Tuning a minibinder against a cyclic nucleotide-binding domain

The starting design is a 63-residue minibinder that lays two helices against a mostly helical face of its target, a cyclic nucleotide-binding domain-containing protein from Actinomycetota. All structures and binding outcomes here are computed predictions, untested by experiment.

Target sequence: MHMASTKSSVDHLRNIALFSECSSKELGLVVKNSSERVLKAGTIIMDQGQTGREAYVILEGSATVKRNGKKIGTAKAGSVVGELSLLDHGPRTAAVIADTDVRLLVVSERALKGAIENIPAISRKLLKALATRVRELDRAHYG

Starting design: ETAEDYADEIIEAAGRGDESYFKIADSVLYILKFAFPEKDLEKYQEKFEKAYEEYEKKKKEKQ

Modelled complex:
């Protein structure tokens, strides 16, 4: 039996751009409000074009990321997929398919909402992370 | 910088016409509505709607 520690899950969440400004205490609350899911190899974790309200941290195993049927990458333990869909509610831009049996931390919109309700300052940090993303896009597009 | 400063920056970027900017801006309205339910968000909603109209206009011009 394997149990992911709150500290380990917090470290994985911290590597997500959206949560980069959040403290360990704040991320611990997100983890506490999250759940775990185990899926068999071959399971579609996310399908391209579907609307999602969950992000997934891969705790164990690996998955293939595909866009328009073509492999564009691999998500390994420690990777996060689907994080932007937590907020924009738009369609998934890629499919994610388990290569092995996977254990996931499921970070839902509800988990994020619960964390913000307990520590309202999280919202400013999320906005800062999003603004940072805009600035990164500006550098990539306009130099 | 305040939460409002960040929100202003992000919503203004939505008018740049790239889908990535607009998706980020859409997230701002969600955060503001949830985190500050009593705040008057009319100015942000108006800015977002204007940016959305510009995004849709540019998207149609590419089709």
């Amino acid at each position: 039996m394997h149990m992911a520690s709150t500290k380990s899950s917090v470290d994985h969440l911290r590597n997500i751009a959206l949560f980069s400004e959040c403290s360990s205490k704040e991320l611990g609350l997100v983890v506490k409000n999250s759940s775990e899911r185990v899926l068999k190899a071959g399971t579609i974790i996310m399908d391209q074009g579907q609307t999602g309200r969950e992000a997934y941290v891969i705790l164990e195993g690996s998955a293939t990321v595909k866009r328009n049927g073509k492999k564009i990458g691999t998500a390994k333990a420690g990777s996060v997929v689907g994080e932007l869909s937590l907020l924009d509610h738009g369609p998934r831009t890629a499919a994610v398919i388990a290569d092995t049996d996977v254990r996931l931390l499921v970070v839902s919109e509800r988990a994020l909402k619960g964390a913000i309700e307990n520590i309202p300052a999280i919202s400013r940090k999320l906005l800062k992370a999003l603004a940072t993303r805009v600035r990164e896009l500006d550098r990539a597009h306009y130099g | 910088e305040t939460a409002e400063d960040y929100a202003d920056e992000i919503i203004e970027a939505a008018g740049r016409g790239d889908e990535s900017y607009f998706k980020i801006a859409d997230s701002v309205l969600y955060i503001l509505k949830f985190a500050f339910p009593e705040k008057d968000l009319e100015k942000y909603q108006e800015k977002f709607e204007k940016a959305y109209e510009e995004y849709e206009k540019k998207k149609k011009e590419k089709q």

The binder's first helix rests Tyr6, Ile10 and Ala13 along the target helix that carries Leu127, Leu130 and Val134. Its second helix runs from Tyr21, beside target Asp138, past target Leu87 to Phe34, beside target Lys113. Each set of mutations is made on the working design, meaning the best binder so far.

1. The first design puts leucine in place of Ile24, which packs against target Leu130, Arg133 and Val134, and glycine in place of Ala35, which grazes target Ile116 and Ser123. As far as predicted binding goes, the pair is beneficial, and both are carried forward. Leu24 keeps Arg133 and Val134, while binder Tyr30 gains Ile116 and binder Phe36 gains Ser123. The second helix may settle more comfortably, though neither mutation can be credited alone.

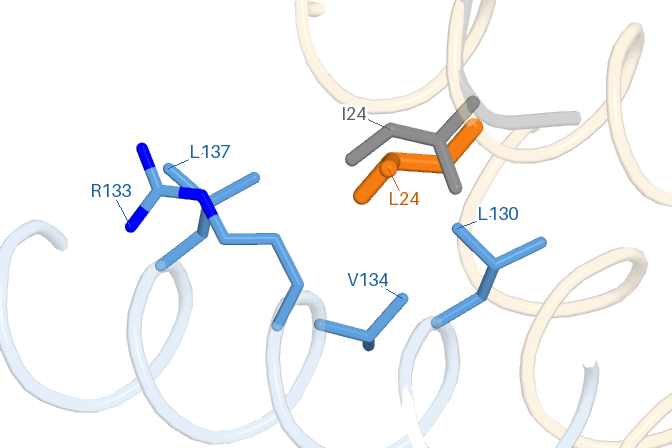
Leucine in place of Ile24 near target Leu130, Arg133 and Val134, with the old side chain gray, the new one orange and target residues blue. These views use one predicted model apiece and draw its polar contacts as dashes; the text goes by what most predictions agree on, which may be fewer bonds.

2. Here we examine asparagine in place of Ser20, which rests on target Leu137, and arginine in place of Leu24, which lies against target Arg133 and Val134. Predicted binding is greatly diminished. Asn20 hardly reaches Leu137, and Arg24 brings a positive charge close to Arg133, so repulsion is a likely contributor.

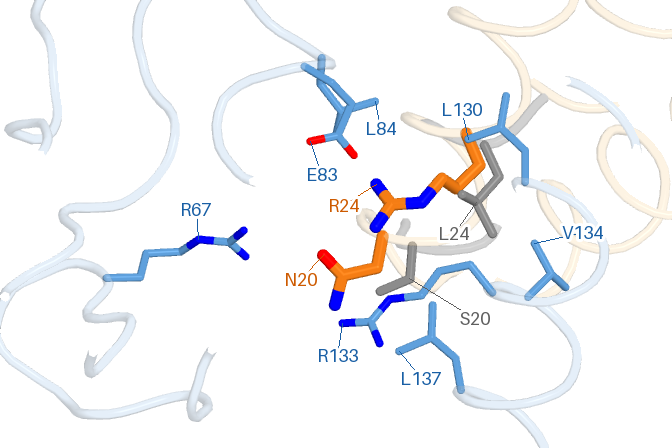
Arginine in place of Leu24 and asparagine in place of Ser20, with target Arg133, Val134 and Leu137.

3. Isoleucine goes in place of Val28, which contacts target Leu127, and glutamate in place of Phe36, which contacts target Ser123. The modelled effect on binding is unfavorable. Ile28, although larger, only brushes Leu127, and Glu36 trades packing for a hydrogen bond to Ser123. That bond may not repay the cost of drawing a carboxylate away from water, but either mutation could be responsible.

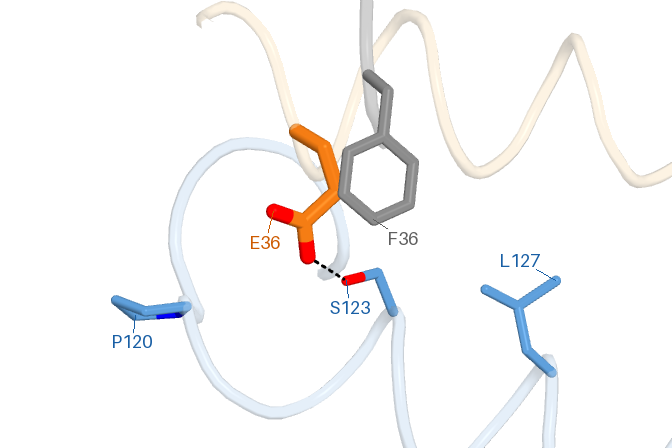
Glutamate in place of Phe36, with target Pro120, Ser123 and Leu127.

4. This design has histidine in place of Arg16, the salt-bridge partner of target Asp138, and phenylalanine in place of Ser27, which sits on target Leu87. Computed affinity stands below that of the working design. His16 makes no lasting contact, while Phe27 reaches widely, to target Leu84, Leu112 and Leu130 among others. Binder Tyr6, Ala13 and Ser20 each lose some packing, so the ring may be propping the interface apart.

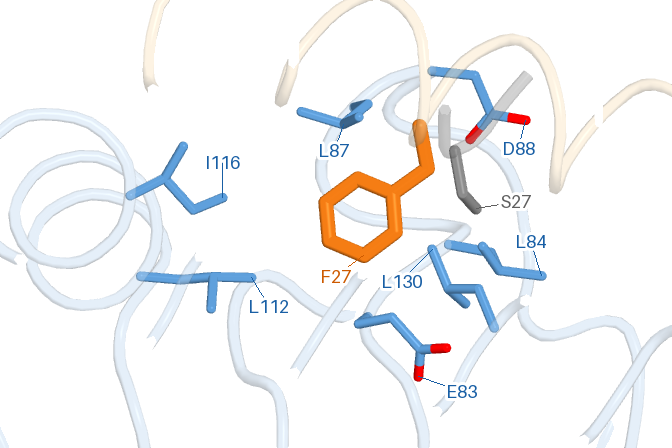
Phenylalanine in place of Ser27, among target Leu84, Leu87, Leu112, Ile116 and Leu130.

5. Next come glutamate in place of Asp18, which skims target His141, and histidine in place of Ser27, over target Leu87. Under these mutations, predicted affinity moves downward. Glu18 remains marginal. His27 adds target Asp88 and Leu130 and hydrogen-bonds to the Asp88 backbone, but binder Tyr30 loses packing against target His89 and Glu109. The larger side chain may gain its contacts at a neighbor's expense.

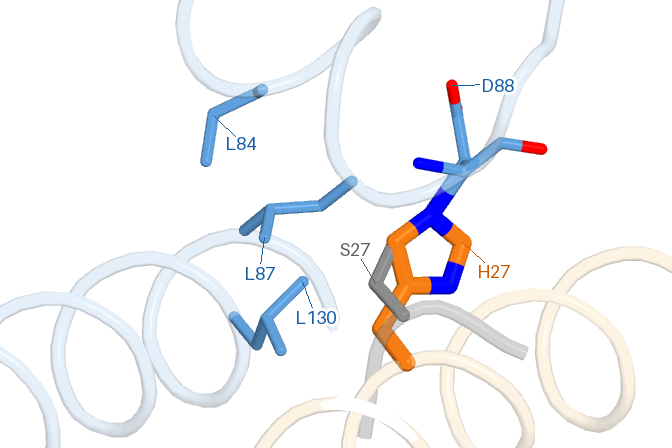
Histidine in place of Ser27, with target Leu87, Asp88 and Leu130.

6. Glutamate is put in place of Ala13, whose methyl group meets target Val134. For modelled binding, this is strongly detrimental. Glu13 still touches Val134 but lies near the like charge of target Asp138, and binder Ile10, Arg16 and Ser20 lose packing. Repulsion and added bulk probably both matter at such close quarters.

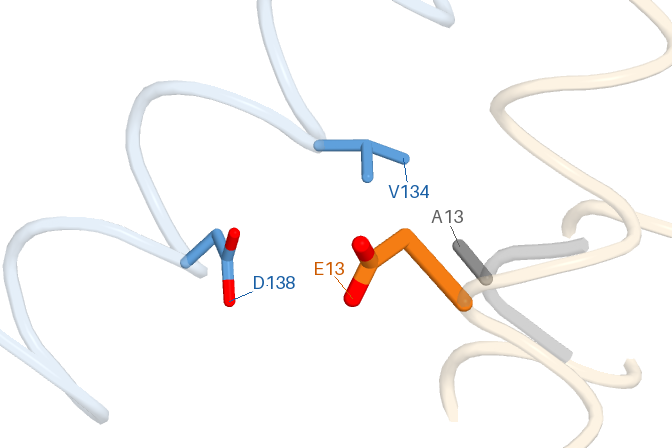
Glutamate in place of Ala13, beside target Val134 and Asp138.

7. Here the mutations are valine in place of Ala13, against target Val134, and lysine in place of Phe36, against target Ser123. Expected binding is sharply diminished. The binder cannot be placed reliably on the target, so there are no contacts to explain the loss. A branched side chain may crowd position 13, but that is conjecture.

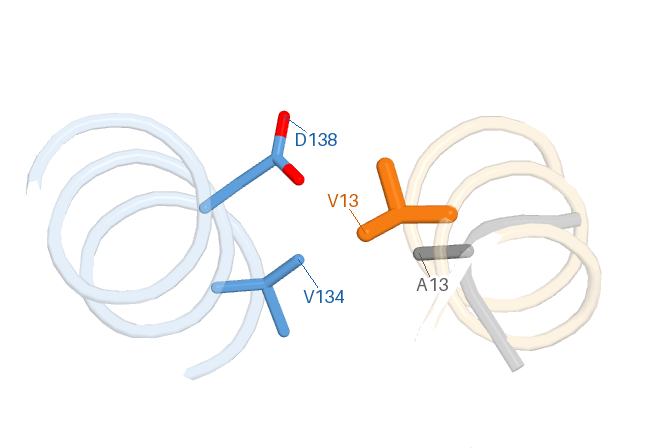
Valine in place of Ala13, with target Val134 and Asp138.

8. Methionine goes in place of Tyr21, which covers target Val134 and Leu137 and hydrogen-bonds to Asp138. Proline goes in place of Tyr30, which contacts target Leu87, His89 and Ile116 and hydrogen-bonds to Glu109. The prediction for binding is unfavorable. Met21 keeps the hydrophobic contacts but loses Asp138, and Pro30 touches only Glu109. The missing hydrogen bonds and the strain of proline in a helix are both plausible costs.

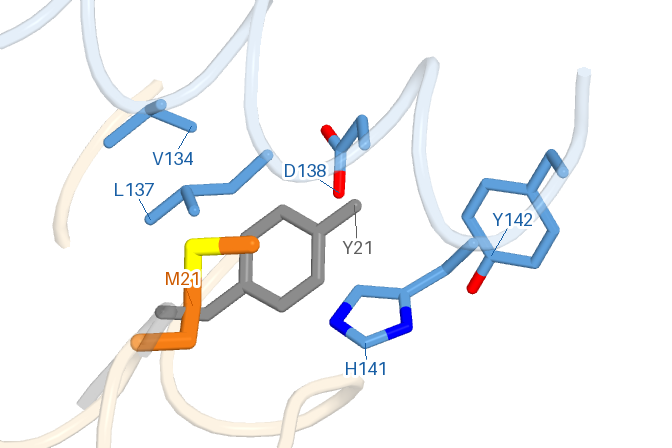
Methionine in place of Tyr21, with target Val134, Leu137 and Asp138.

9. This design carries arginine in place of Glu9, which pairs with target Arg135, and phenylalanine in place of Tyr21, which hydrogen-bonds to the side chain and backbone of target Asp138. Predicted affinity stands far below that of the working design. Phe21 preserves the packing without the hydrogen bonds. Arg9 faces a like charge in Arg135, which also loses its salt bridge to binder Glu1. The damage therefore looks mainly polar.

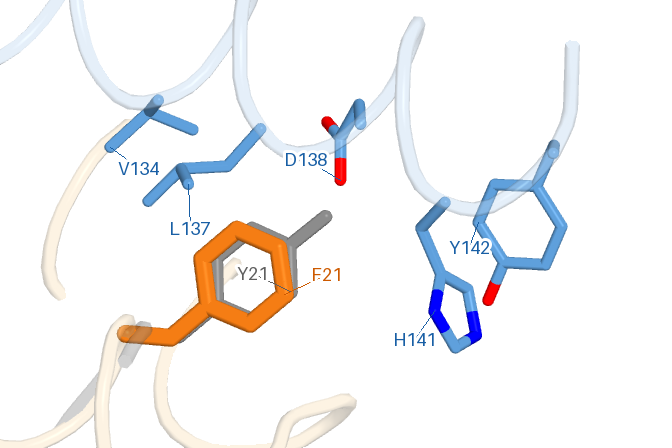
Phenylalanine in place of Tyr21, with target Val134, Leu137 and Asp138.

10. Arginine goes in place of Lys23 and lysine in place of Asp26, where both old residues only graze target Asp88. Computed affinity moves upward, and this becomes the working design. Arg23 packs against target Asp88 and Gly90, forms a salt bridge with the aspartate and hydrogen-bonds to the backbone of target Pro91. Lys26 also settles against Asp88. Together they probably help by engaging this loop more closely and removing an acid from near an acid.

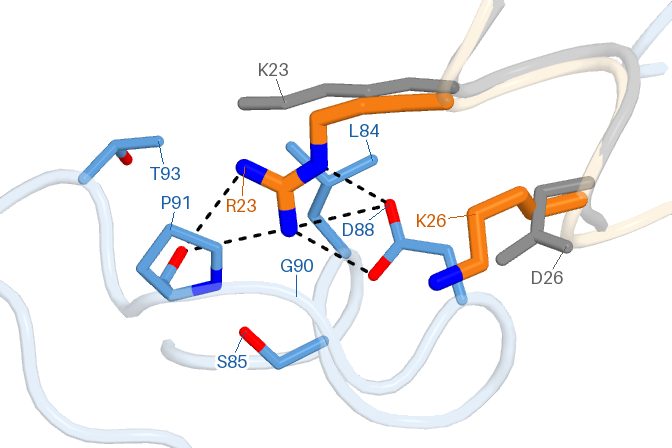
Arginine in place of Lys23 and lysine in place of Asp26, with target Asp88, Gly90 and Pro91.

11. Now proline is in place of Leu24, which contacts target Arg133 and Val134, and glutamate in place of Ile31, which nestles among target Leu87, Ser123, Leu126 and Leu127. As far as predicted binding goes, the pair is severely detrimental. Pro24 retains only Val134, and Glu31 hydrogen-bonds to Ser123 in otherwise hydrophobic surroundings. A partly buried charge and a distorted helix could each account for the loss.

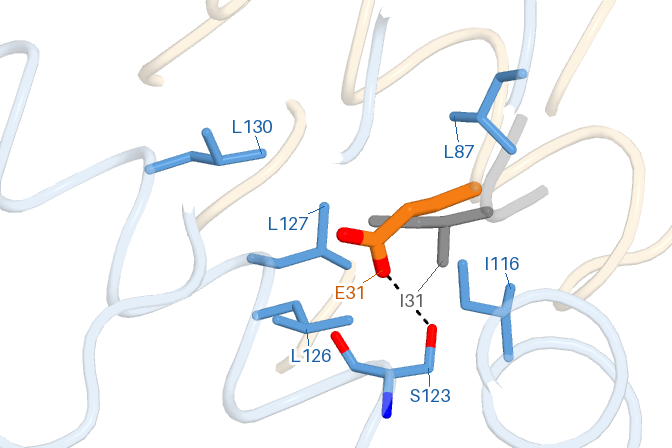
Glutamate in place of Ile31, with target Leu87, Ile116, Ser123, Leu126 and Leu127.

12. Here we examine serine in place of Leu24, against target Arg133 and Val134, and aspartate back in place of Lys26, against target Asp88. Modelled binding is greatly diminished. Ser24 now contacts Asp88, suggesting that the binder has shifted, and Asp26 merely brushes target His89. Losing a hydrophobic support while restoring a negative charge near Asp88 probably unsettles the pose.

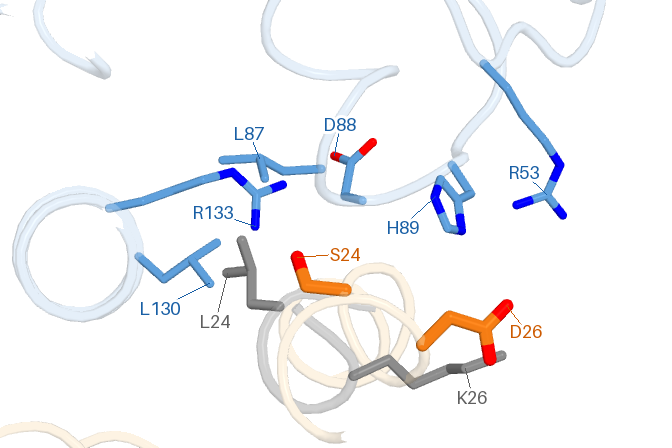
Serine in place of Leu24 and aspartate in place of Lys26, with the old binder laid onto the new pose near target Asp88, His89 and Arg133.

13. Tyrosine is put in place of Arg16, which forms a salt bridge with target Asp138. The prediction is essentially no effect on binding, and arginine stays. Tyr16 scarcely meets Asp138, while binder Glu9 gains packing against target Arg135. The lost bridge seems to be worth little, as is common for ion pairs exposed to water.

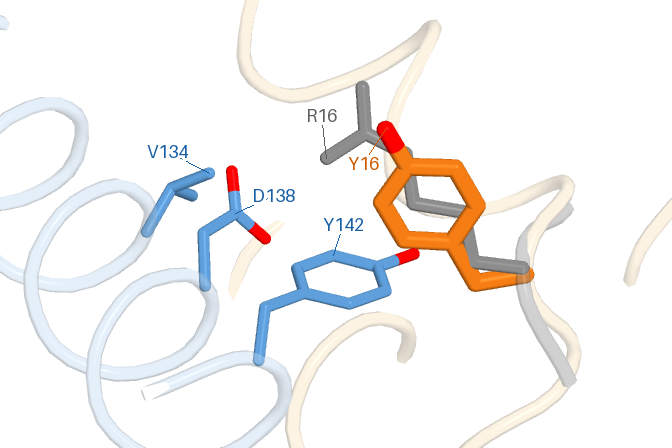
Tyrosine in place of Arg16, with target Val134, Asp138 and Tyr142.

14. This design has glutamate in place of Tyr21, which engages target Val134, Leu137 and Asp138, and serine in place of Phe34, which lies on target Lys113 and Glu117. Expected affinity stands far below that of the working design. Glu21 keeps Leu137 but loses the hydrogen bonds and puts a negative charge beside Asp138, while Ser34 makes only glancing contact. Repulsion likely compounds the loss of both rings.

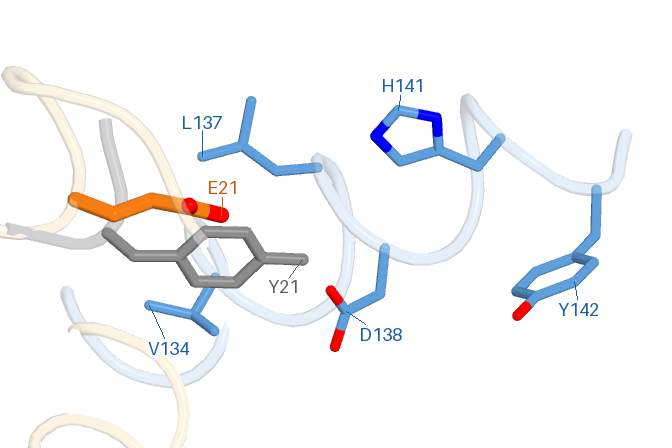
Glutamate in place of Tyr21, with target Val134, Leu137 and Asp138.

15. Alanine goes in place of Val28, which presses on target Leu127. Predicted affinity moves upward, and the mutation joins the working design. Ala28 itself touches the target only lightly, but binder Ile10 now reaches Leu127, binder Ser27 reaches target Leu130, and binder Glu9 packs against target Arg135. Trimming the side chain apparently lets its neighbors close in, outweighing binder Phe34's lost contact with target Glu117.

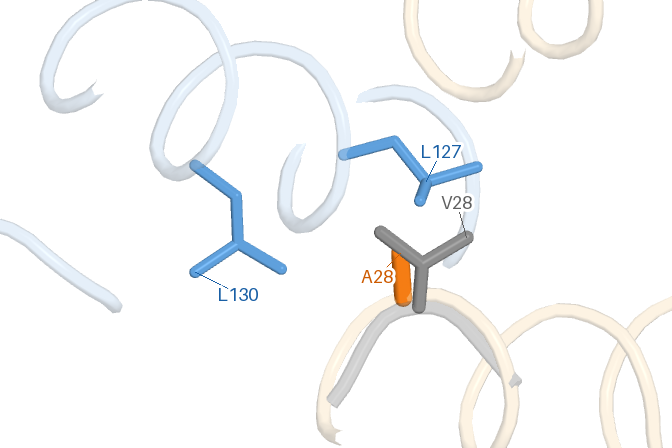
Alanine in place of Val28, with target Leu127 and Leu130.

16. Next are methionine in place of Ser27, now on target Leu87 and Leu130, and serine in place of Phe36, on target Ser123. For computed binding, the pair is detrimental. Met27 adds target Leu84, but Ser36 has no stable contact, and binder Arg23 loses its packing and its hydrogen bond to target Pro91. Bulk at 27 may displace Arg23, and the missing ring at 36 may also count.

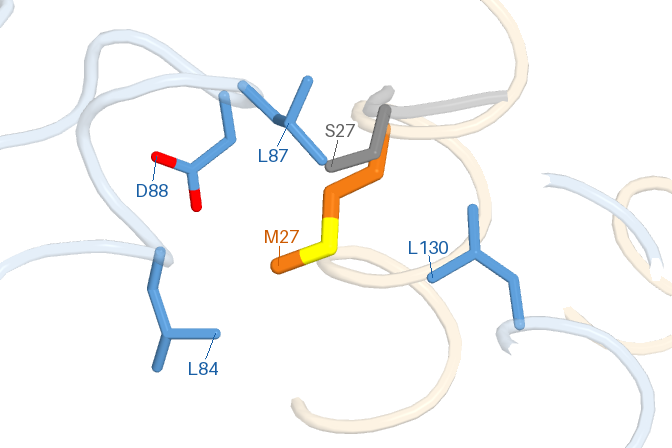
Methionine in place of Ser27, with target Leu84, Leu87 and Leu130.

17. Here lysine in place of Phe36, which rests against target Ser123, is examined alone. Predicted binding is diminished. Lys36 finds no steady partner, and binder Tyr30 lets go of target Glu109. The phenyl ring probably steadies this end of the interface, consistent with the losses in the paired designs that replaced it.

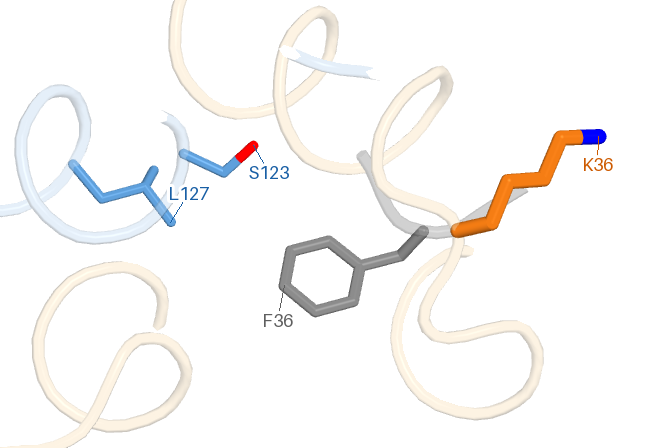
Lysine in place of Phe36, with target Ser123 and Leu127.

18. Serine goes in place of Leu24, against target Arg133 and Val134, and isoleucine in place of Ser27, against target Leu87 and Leu130. The modelled effect on binding is unfavorable. Ser24 barely reaches the target. Ile27 adds target Asp88, but binder Arg23 loses target Gly90 and Pro91, and binder Ile31 loses Leu87. Hydrophobic bulk at 27 seems a poor substitute for the same at 24.

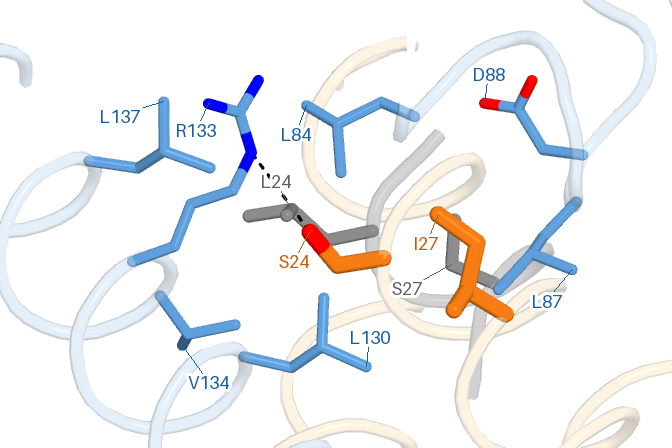
Isoleucine in place of Ser27 and serine in place of Leu24, with target Leu87, Asp88, Leu130, Arg133 and Val134.

19. Tyrosine is put in place of Arg23, which pairs with target Asp88, touches Gly90 and hydrogen-bonds to the Pro91 backbone. Predicted affinity stands about level with that of the working design, so arginine remains. Tyr23 packs against the same residues without those polar bonds, and binder Asp18 gains a hydrogen bond to target His141. Covering the loop may matter as much as matching its charge.

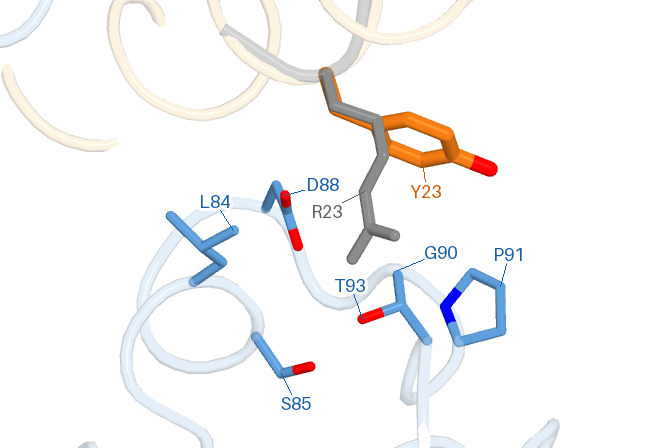
Tyrosine in place of Arg23, with target Asp88, Gly90 and Pro91.

The best binder overall is design 15, which differs from the start by Arg23, Leu24, Lys26, Ala28 and Gly35. It is predicted to bind far better than the starting design, and its interface is modelled with confidence.

Final design: ETAEDYADEIIEAAGRGDESYFRLAKSALYILKFGFPEKDLEKYQEKFEKAYEEYEKKKKEKQ

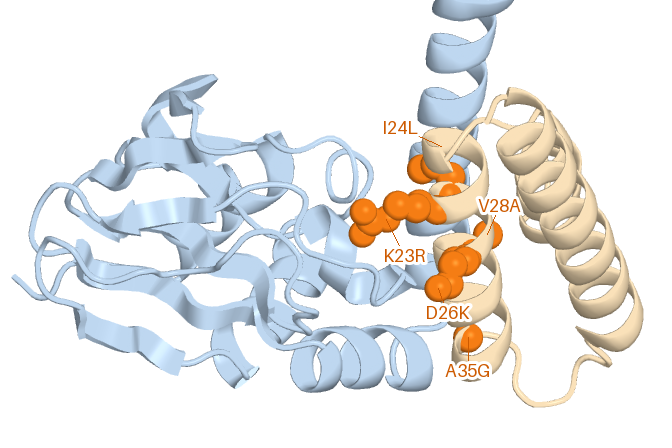
The whole final complex, with the target pale blue, the binder pale orange and the side chains that differ from the start as orange spheres.

The predictions favor a close hydrophobic fit over target Leu87, Leu127, Leu130 and Val134, supplied by binder Tyr6, Ile10, Leu24 and Ile31, with small residues between them at 13, 27 and 28. Single mutations support alanine at 13 and 28. Every larger residue at 27 gained contacts in a design that fared worse, though always alongside another mutation. Glycine at 35 is supported only together with Leu24.

Around that core, they favor keeping the binder's aromatics: Tyr21 hydrogen-bonded to target Asp138, Tyr30 to target Glu109, Phe34 against target Lys113 and Phe36 against target Ser123, although only Phe36 was tested alone. They also favor an acid at 9 facing target Arg135, lysine over aspartate at 26 beside target Asp88, and arginine or tyrosine at 23 to cover the adjoining loop. The salt bridge from binder Arg16 appears dispensable.

The models disfavor designs that set like charges beside target Arg133, Arg135 or Asp138, put a carboxylate at binder position 31, or introduce proline into the second helix. On this surface, a new contact is best judged by what it costs the neighboring residues.